Nanobody replacements against a lipoyl-binding domain

A methionine on a strand of the target is the landmark of this site, touched by the nanobody's CDR1, CDR2 and CDR3 loops alike. The target is a lipoyl-binding domain-containing protein from an unclassified Desulfotomaculum. All structures and binding changes described here are computed predictions, not experimental observations.

Target sequence: MPEKIVTAPLPGLVKKILVSVGQNITDKLPVLIIEAMKMENMIYGRAKGIVKEIYVKEGQKVRAGDKLITIIAAD

Starting nanobody: QVQLQESGGGLVQAGGSLRLSCTTSGFTFDDNTWSWFRQAPGEEREFVGAIIPMVDYTDYADSVKGRFTISRDNAKNTFYLQMNSLKTEDTAVYYCARPDEGGNLQSASVWGQGTQVTVSS

The two are predicted to dock like this:
């Protein structure tokens, strides 16, 4: 099964992690919210699959390109 | 064609409560994020709160936190704004909206027509 790495598209603060390790997700489900410039940006996994690992914590600052979660993708 | 329609606005005394509804059409309800905004005369449109139904996440502007609650009824493709402990500064036209996929909660390109809420002292 291919692994997909979800990275931060912009710098910001991890405001909320919306999923848990082992959770089934779809490409329509936001997985995490990054707060930047007083806006809450919805981050998507862009895959159907299972969350393998979460590399960040709520309250953590991230830069663009930072690894957020890994998904075991079904397609 | 109307894709979002607010209802439930009206006149209410300060300290009172009011529940707004937003009926959606043309969308898969659970695949979307839904939000409430308001606009008082002469002011910019202000974010009130949002719901992501699939994960039961809600968030609120600081000015309404603890007084307003967003909920949903998936079977009716409808989400709600329960407004308690209303203040005169809550007087505004309230809009429901659909944030764009991949966007942020504080912006949207799909809007309802608005419903007036007037809080009298």

Numbering runs sequentially along each chain, without an antibody scheme, and the methionine is target M42. In the starting design, CDR3 pairs its backbone with target E40 and M42, while CDR2 covers a hydrophobic patch made of target L18, L29, P30 and I33. Binder D59 and E101 form salt bridges with target K15 and K28, respectively. Each trial modifies the running best, which at first is this starting design.

Trial 1. Y57V replaces a CDR2 tyrosine that lies against target K16, L18 and I33. The predicted effect is unfavorable for binding, and the tyrosine stays. Valine still touches target K16 and L18 but loses I33. Binder I52, D59 and Q106 pick up packing against target L18, K16 and E40, respectively, which apparently does not make up for the reach of the ring.

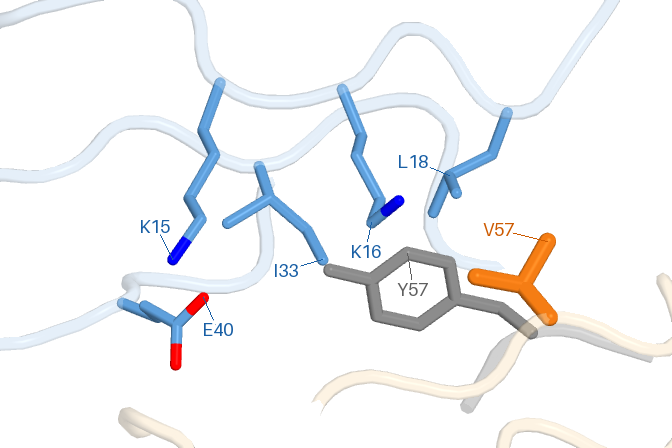
Y57V with target K15, K16, L18, I33 and E40, showing the old side chain in gray, the new one in orange and the target residues in blue. Here and below, any dashes link polar atoms that lie close in one sampled model; a bond that most other predictions lack is treated as absent in the text.

Trial 2. N104D puts a charge on a CDR3 position that rests on target M39 and N41. Looking at N104D, the computed binding verdict is strongly unfavorable, and it is dropped. The variant has no reliable bound pose. Aspartate is nearly the same shape as asparagine, so the likely trouble is a carboxylate pressed against a methionine, close to the acidic target E40.

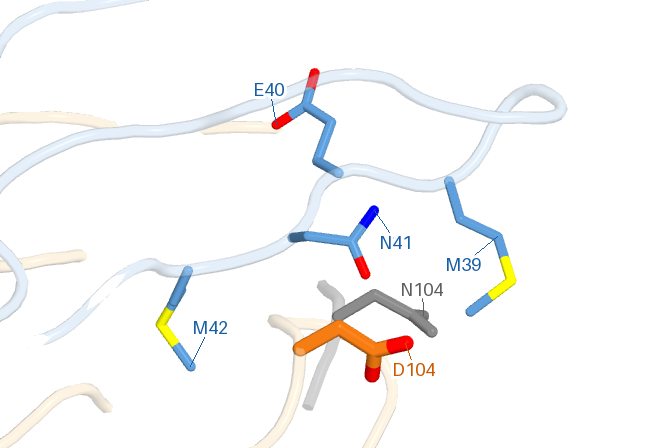
N104D beside target M39, E40, N41 and M42.

Trial 3. Y57E/G103K/L105M changes the tyrosine over target K16, L18 and I33, along with the CDR3 residues that pair with the strand. Binder G103 hydrogen-bonds backbone to backbone with target M42, and binder L105 does so with target E40 while packing against both. The triple replacement is predicted to reduce affinity sharply and is not kept. No dependable pose emerges. Lost aromatic packing or disturbed strand pairing could each be responsible.

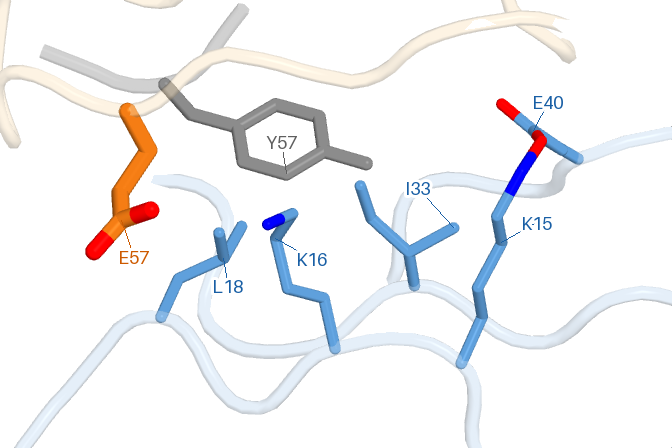
Y57E among target K15, K16, L18, I33 and E40.

Trial 4. Y57D/E101D/N104M alters the same tyrosine, the CDR3 glutamate that pairs with target K28, and the asparagine on target M39 and N41. The modelled effect is strongly unfavorable for binding, so the running best is unchanged. The nanobody cannot be placed with confidence. An acid probably suits the hydrophobic patch poorly, and a shorter side chain may strain the salt bridge, but no single replacement can be blamed.

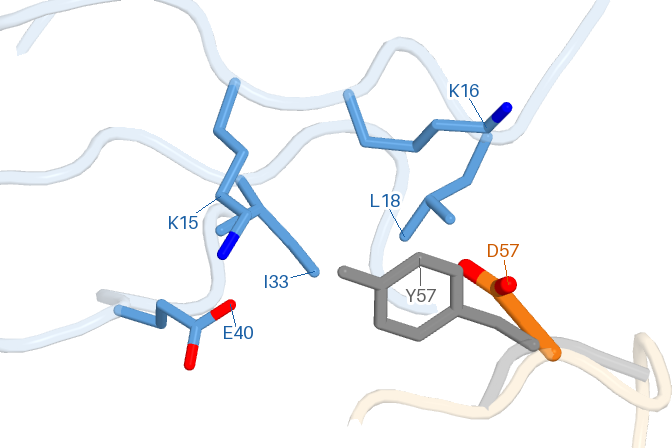
Y57D, laid onto the earlier design's pose, with target K15, K16, L18, I33 and E40.

Trial 5. P99M replaces a CDR3 proline that only grazes target M42. For P99M, the predicted verdict is strongly unfavorable, and the proline stays. The bound arrangement becomes uncertain, which so marginal a contact does not explain. Proline restricts the backbone and may hold the loop in the shape needed to meet the target strand.

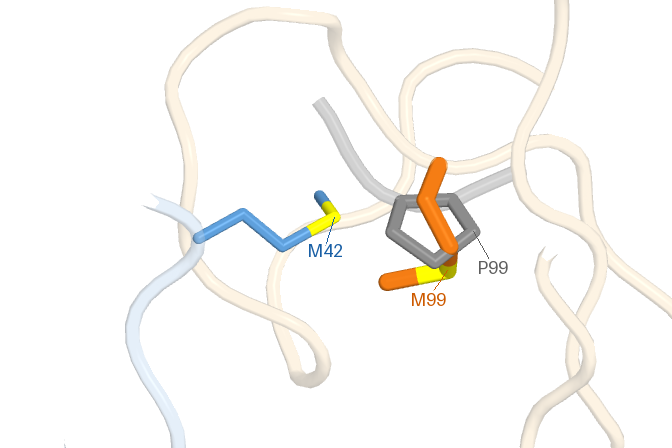
P99M near target M42.

Trial 6. D100I changes the next CDR3 residue, which also just brushes target M42. The replacement is predicted to be roughly neutral with respect to affinity and is not carried forward. Isoleucine makes no lasting contact with the target. Since an acid and a hydrophobe fare alike, this side chain probably contributes little to the interface.

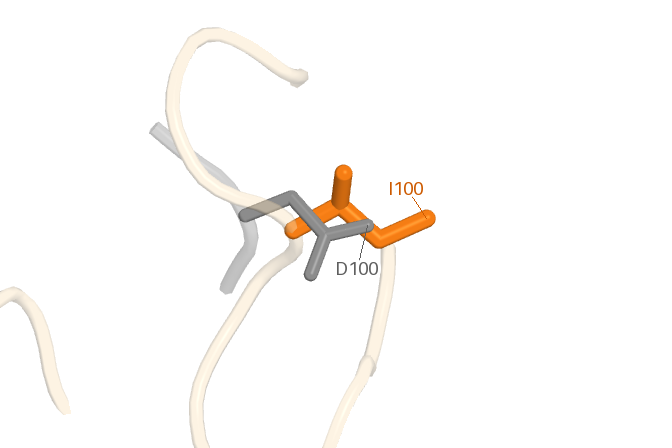
D100I, with no target residue close enough to be drawn.

Trial 7. D31E lengthens a CDR1 acid that sits against target K28. The predicted effect is favorable for binding, and E31 joins the running best. Glutamate keeps the lysine contact, and binder E101 gains a salt bridge to target R46. The extra methylene may let the acidic side chains settle more comfortably along this basic part of the site.

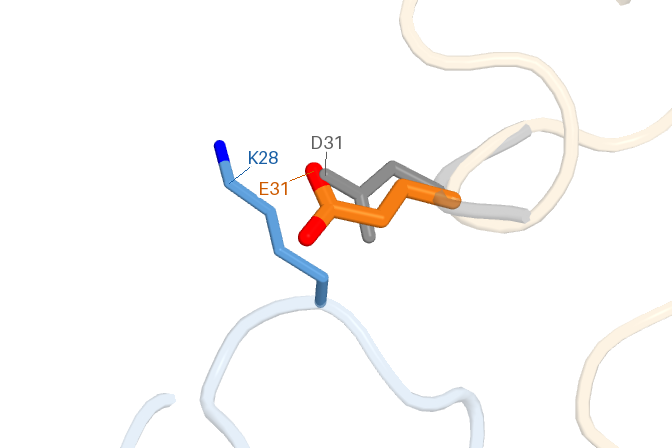
D31E beside target K28.

Trial 8. N104A trims the asparagine on target M39 and N41 to a methyl group. Looking at N104A, the computed verdict is favorable, and A104 is carried forward with E31. Alanine touches the same target residues, and binder Q106 now also packs against target E40. The amide seems dispensable: a small nonpolar group may fit here without the cost of shedding water, a cost that would be greater still for aspartate.

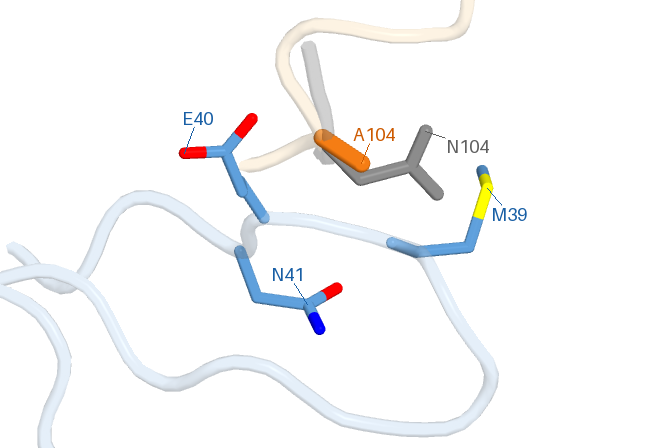
N104A with target M39, E40 and N41.

Trial 9. Q106Y replaces a CDR3 glutamine that packs against target M39 and E40 and hydrogen-bonds to the backbone and side chain of that glutamate. The replacement is expected to reduce affinity greatly, and the glutamine stays. No trustworthy pose is found. A rigid phenol ring probably cannot reproduce the hydrogen bonds of a slender, flexible amide.

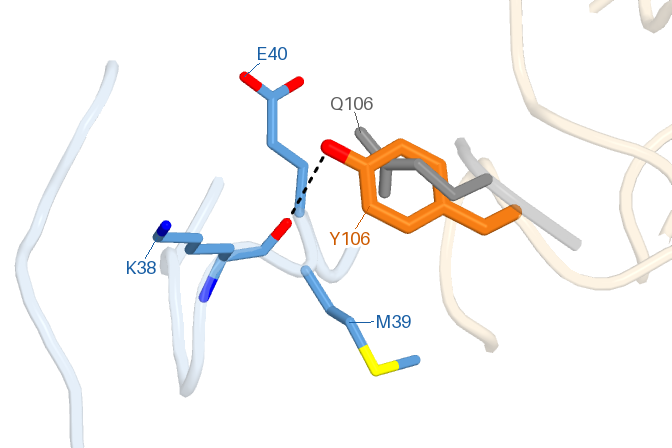
Q106Y with target K38, M39 and E40.

Trial 10. Y57I/G102R/G103L removes the tyrosine on target K16, L18 and I33, which by now also hydrogen-bonds to target E40. It also replaces binder G102, which skims target M42 and Y44, and binder G103, the backbone partner of target M42. The computed effect is strongly unfavorable for binding, and none of these is kept. The pose is too uncertain to read. Bulky side chains may deny the loop a conformation that glycines allow, though losing the tyrosine could also matter.

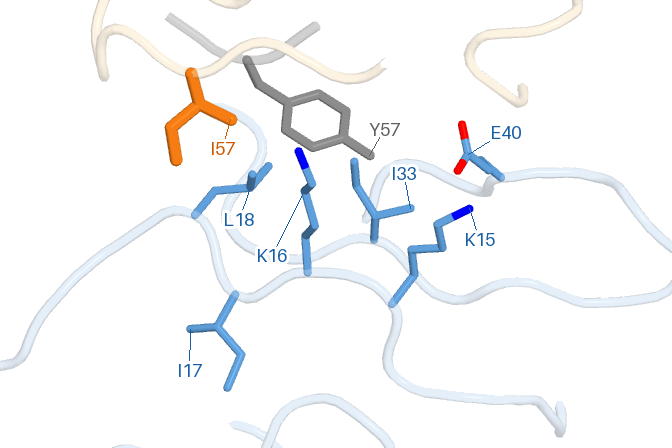
Y57I with target K15, K16, I17, L18, I33 and E40.

Trial 11. D30S/T33A/P53I changes the CDR1 threonine that touches target M42, plus D30 in CDR1 and P53 in CDR2, neither of which holds a steady target contact. Here the predicted binding verdict is favorable, and all three enter the running best. Binder A33 still touches target M42, while S30 and I53 remain without stable contacts. The contacts do not explain the gain, and it cannot be assigned to any one replacement.

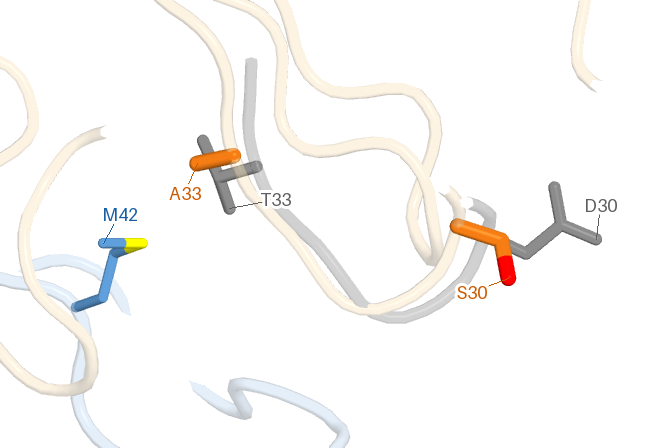
T33A and D30S, with target M42.

Trial 12. E31D/D56G/Q106G restores the shorter acid against target K28, changes a CDR2 aspartate with no steady contact, and removes the glutamine that engages target M39 and E40. The combination is predicted to reduce affinity sharply and is discarded. Binder D31 still touches target K28, but neither new glycine holds a contact. Binder M54 loses its packing against target K28 and binder V55 loses target L29, while binder Y57 gains packing against target E40. The missing glutamine is a plausible cause, as is the reversal of D31E.

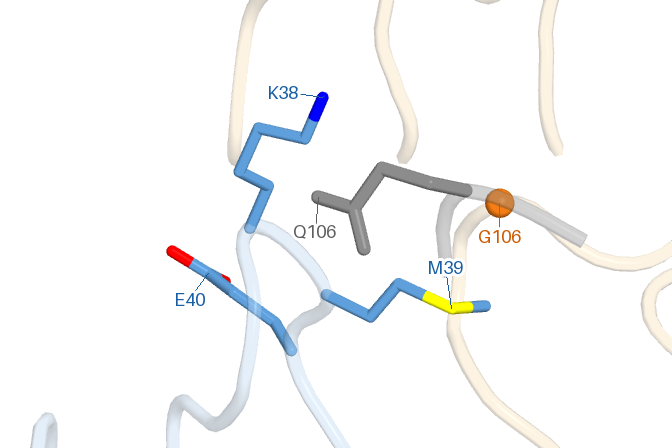
Q106G with target K38, M39 and E40.

Trial 13. I52W enlarges a CDR2 isoleucine that nestles against target P30 and M42. The modelled effect is strongly unfavorable for binding, so the isoleucine stays. The complex no longer takes up a well-defined pose. The indole is probably too large for this space and may push the neighboring loops off the target.

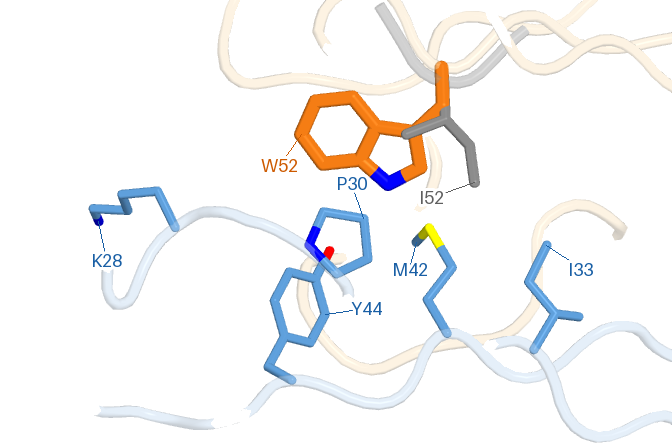
I52W among target K28, P30, I33, M42 and Y44.

Trial 14. V55H/G103L/L105H changes the CDR2 valine on target L18 and L29, together with the CDR3 residues paired with target M42 and E40. Looking at this set, the computed verdict is strongly unfavorable, and the running best stands. There is no reliable pose to inspect. Histidines bring polarity to aliphatic positions, and leucine may crowd the strand pairing, but these effects cannot be separated.

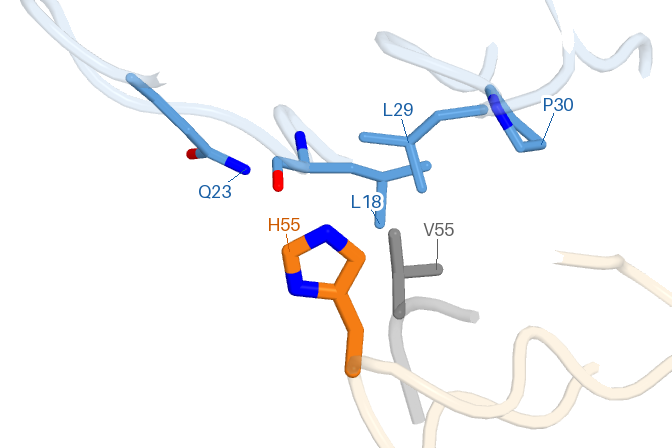
V55H with target L18, Q23, L29 and P30.

Trial 15. L105D replaces only the leucine that packs against target E40 and M42 and pairs with the backbone of E40. The replacement is predicted to reduce affinity greatly and is not kept. The variant's placement is uncertain. Aspartate could in principle make the same backbone bond, so the likely problems are lost hydrophobic packing and a negative charge beside the target's glutamate.

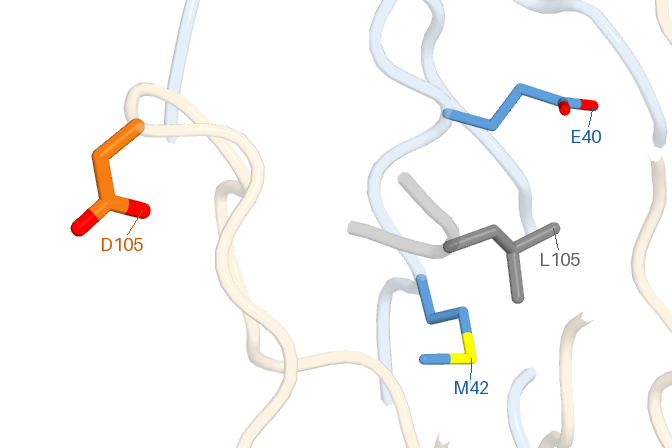
L105D, laid onto the earlier design's pose, with target E40 and M42.

Trial 16. V55L adds a carbon to the valine resting on target L18 and L29. The predicted effect is strongly unfavorable for binding, and the valine stays. Leucine keeps those contacts and also reaches target P30, so the contacts alone do not explain the loss. A compact, beta-branched residue may support the shape of CDR2 better.

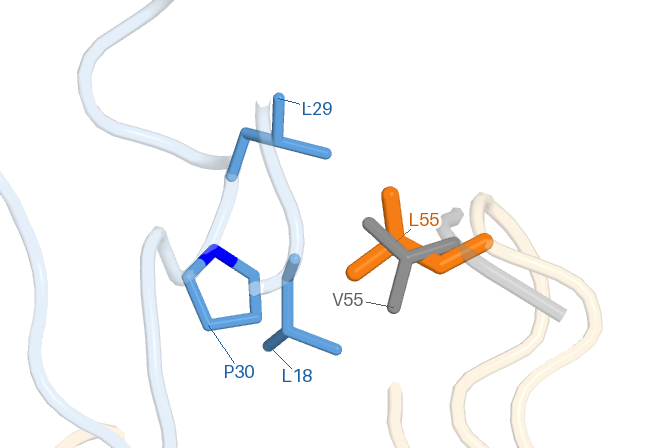
V55L with target L18, L29 and P30.

Trial 17. D59Q neutralizes a CDR2 aspartate that forms a salt bridge with target K15 but also lies against the like-charged target E40. For D59Q, the computed binding verdict is unfavorable, and the aspartate is retained. Glutamine packs against target E40 and hydrogen-bonds to it, but the salt bridge goes, as does the bond from binder Q106 to that glutamate's side chain. Those losses seem to outweigh the relief from repulsion.

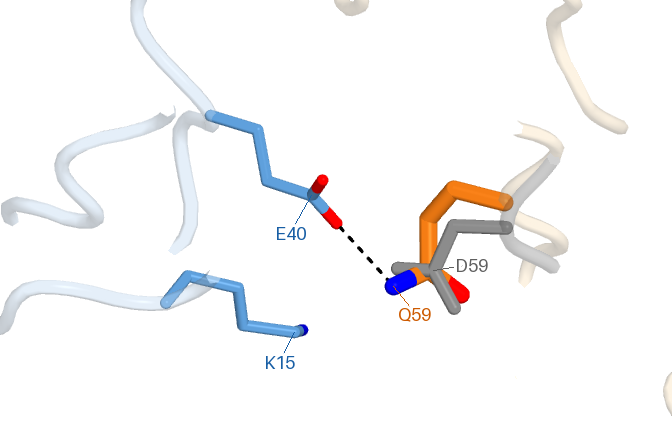
D59Q with target K15 and E40.

Trial 18. A33Y/V55L/Q106R enlarges the alanine on target M42, the valine on target L18 and L29, and the glutamine on target M39 and E40. The triple replacement is expected to reduce affinity sharply and is dropped. No convincing pose results. V55L is already costly alone in the predictions, and a ring crowding the methionine or the loss of the amide may add to that.

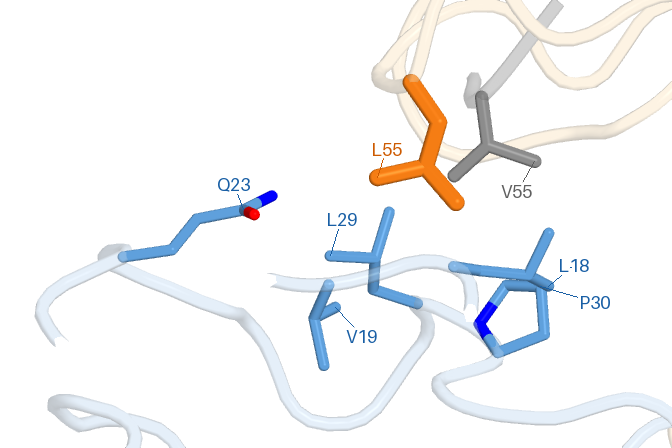
V55L with target L18, V19, Q23, L29 and P30.

The overall best is the design from trial 11, which carries D30S/D31E/T33A/P53I/N104A. It is predicted to bind far better than the start, and its interface is modelled with confidence.

Final nanobody: QVQLQESGGGLVQAGGSLRLSCTTSGFTFSENAWSWFRQAPGEEREFVGAIIIMVDYTDYADSVKGRFTISRDNAKNTFYLQMNSLKTEDTAVYYCARPDEGGALQSASVWGQGTQVTVSS

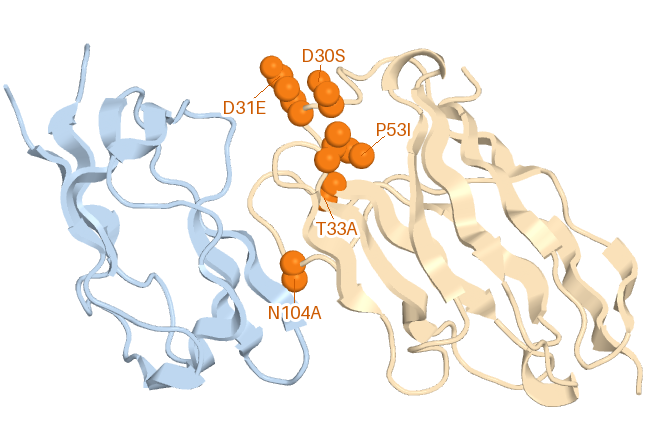
The final complex, with the target in pale blue, the binder in pale orange and the side chains that differ from the start as orange spheres.

Against this target, the predictions favor a CDR3 that pairs with the backbone of target E40 and M42 through binder G103 and L105. Along that loop they prefer proline at 99, a small nonpolar alanine at 104, a hydrophobic leucine at 105 and a hydrogen-bonding glutamine at 106. The glycines at 102 and 103 look worth keeping, although they are only ever changed alongside other residues. Position 100 appears tolerant.

Over the hydrophobic patch and target M42, the predictions favor closely fitted binder side chains: isoleucine at 52, valine at 55 and the long aromatic reach of tyrosine at 57. Alanine serves at 33, though its benefit cannot be separated from those of S30 and I53. The target's lysines are best met with acids, binder D59 for target K15 and binder E31 and E101 for target K28. The salt bridge to target R46 does not persist in the final model.

The predictions argue against negative charge at binder positions 104 and 105, extra bulk at 52, 55 and 106, and giving up the salt bridge at 59 to relieve a nearby repulsion.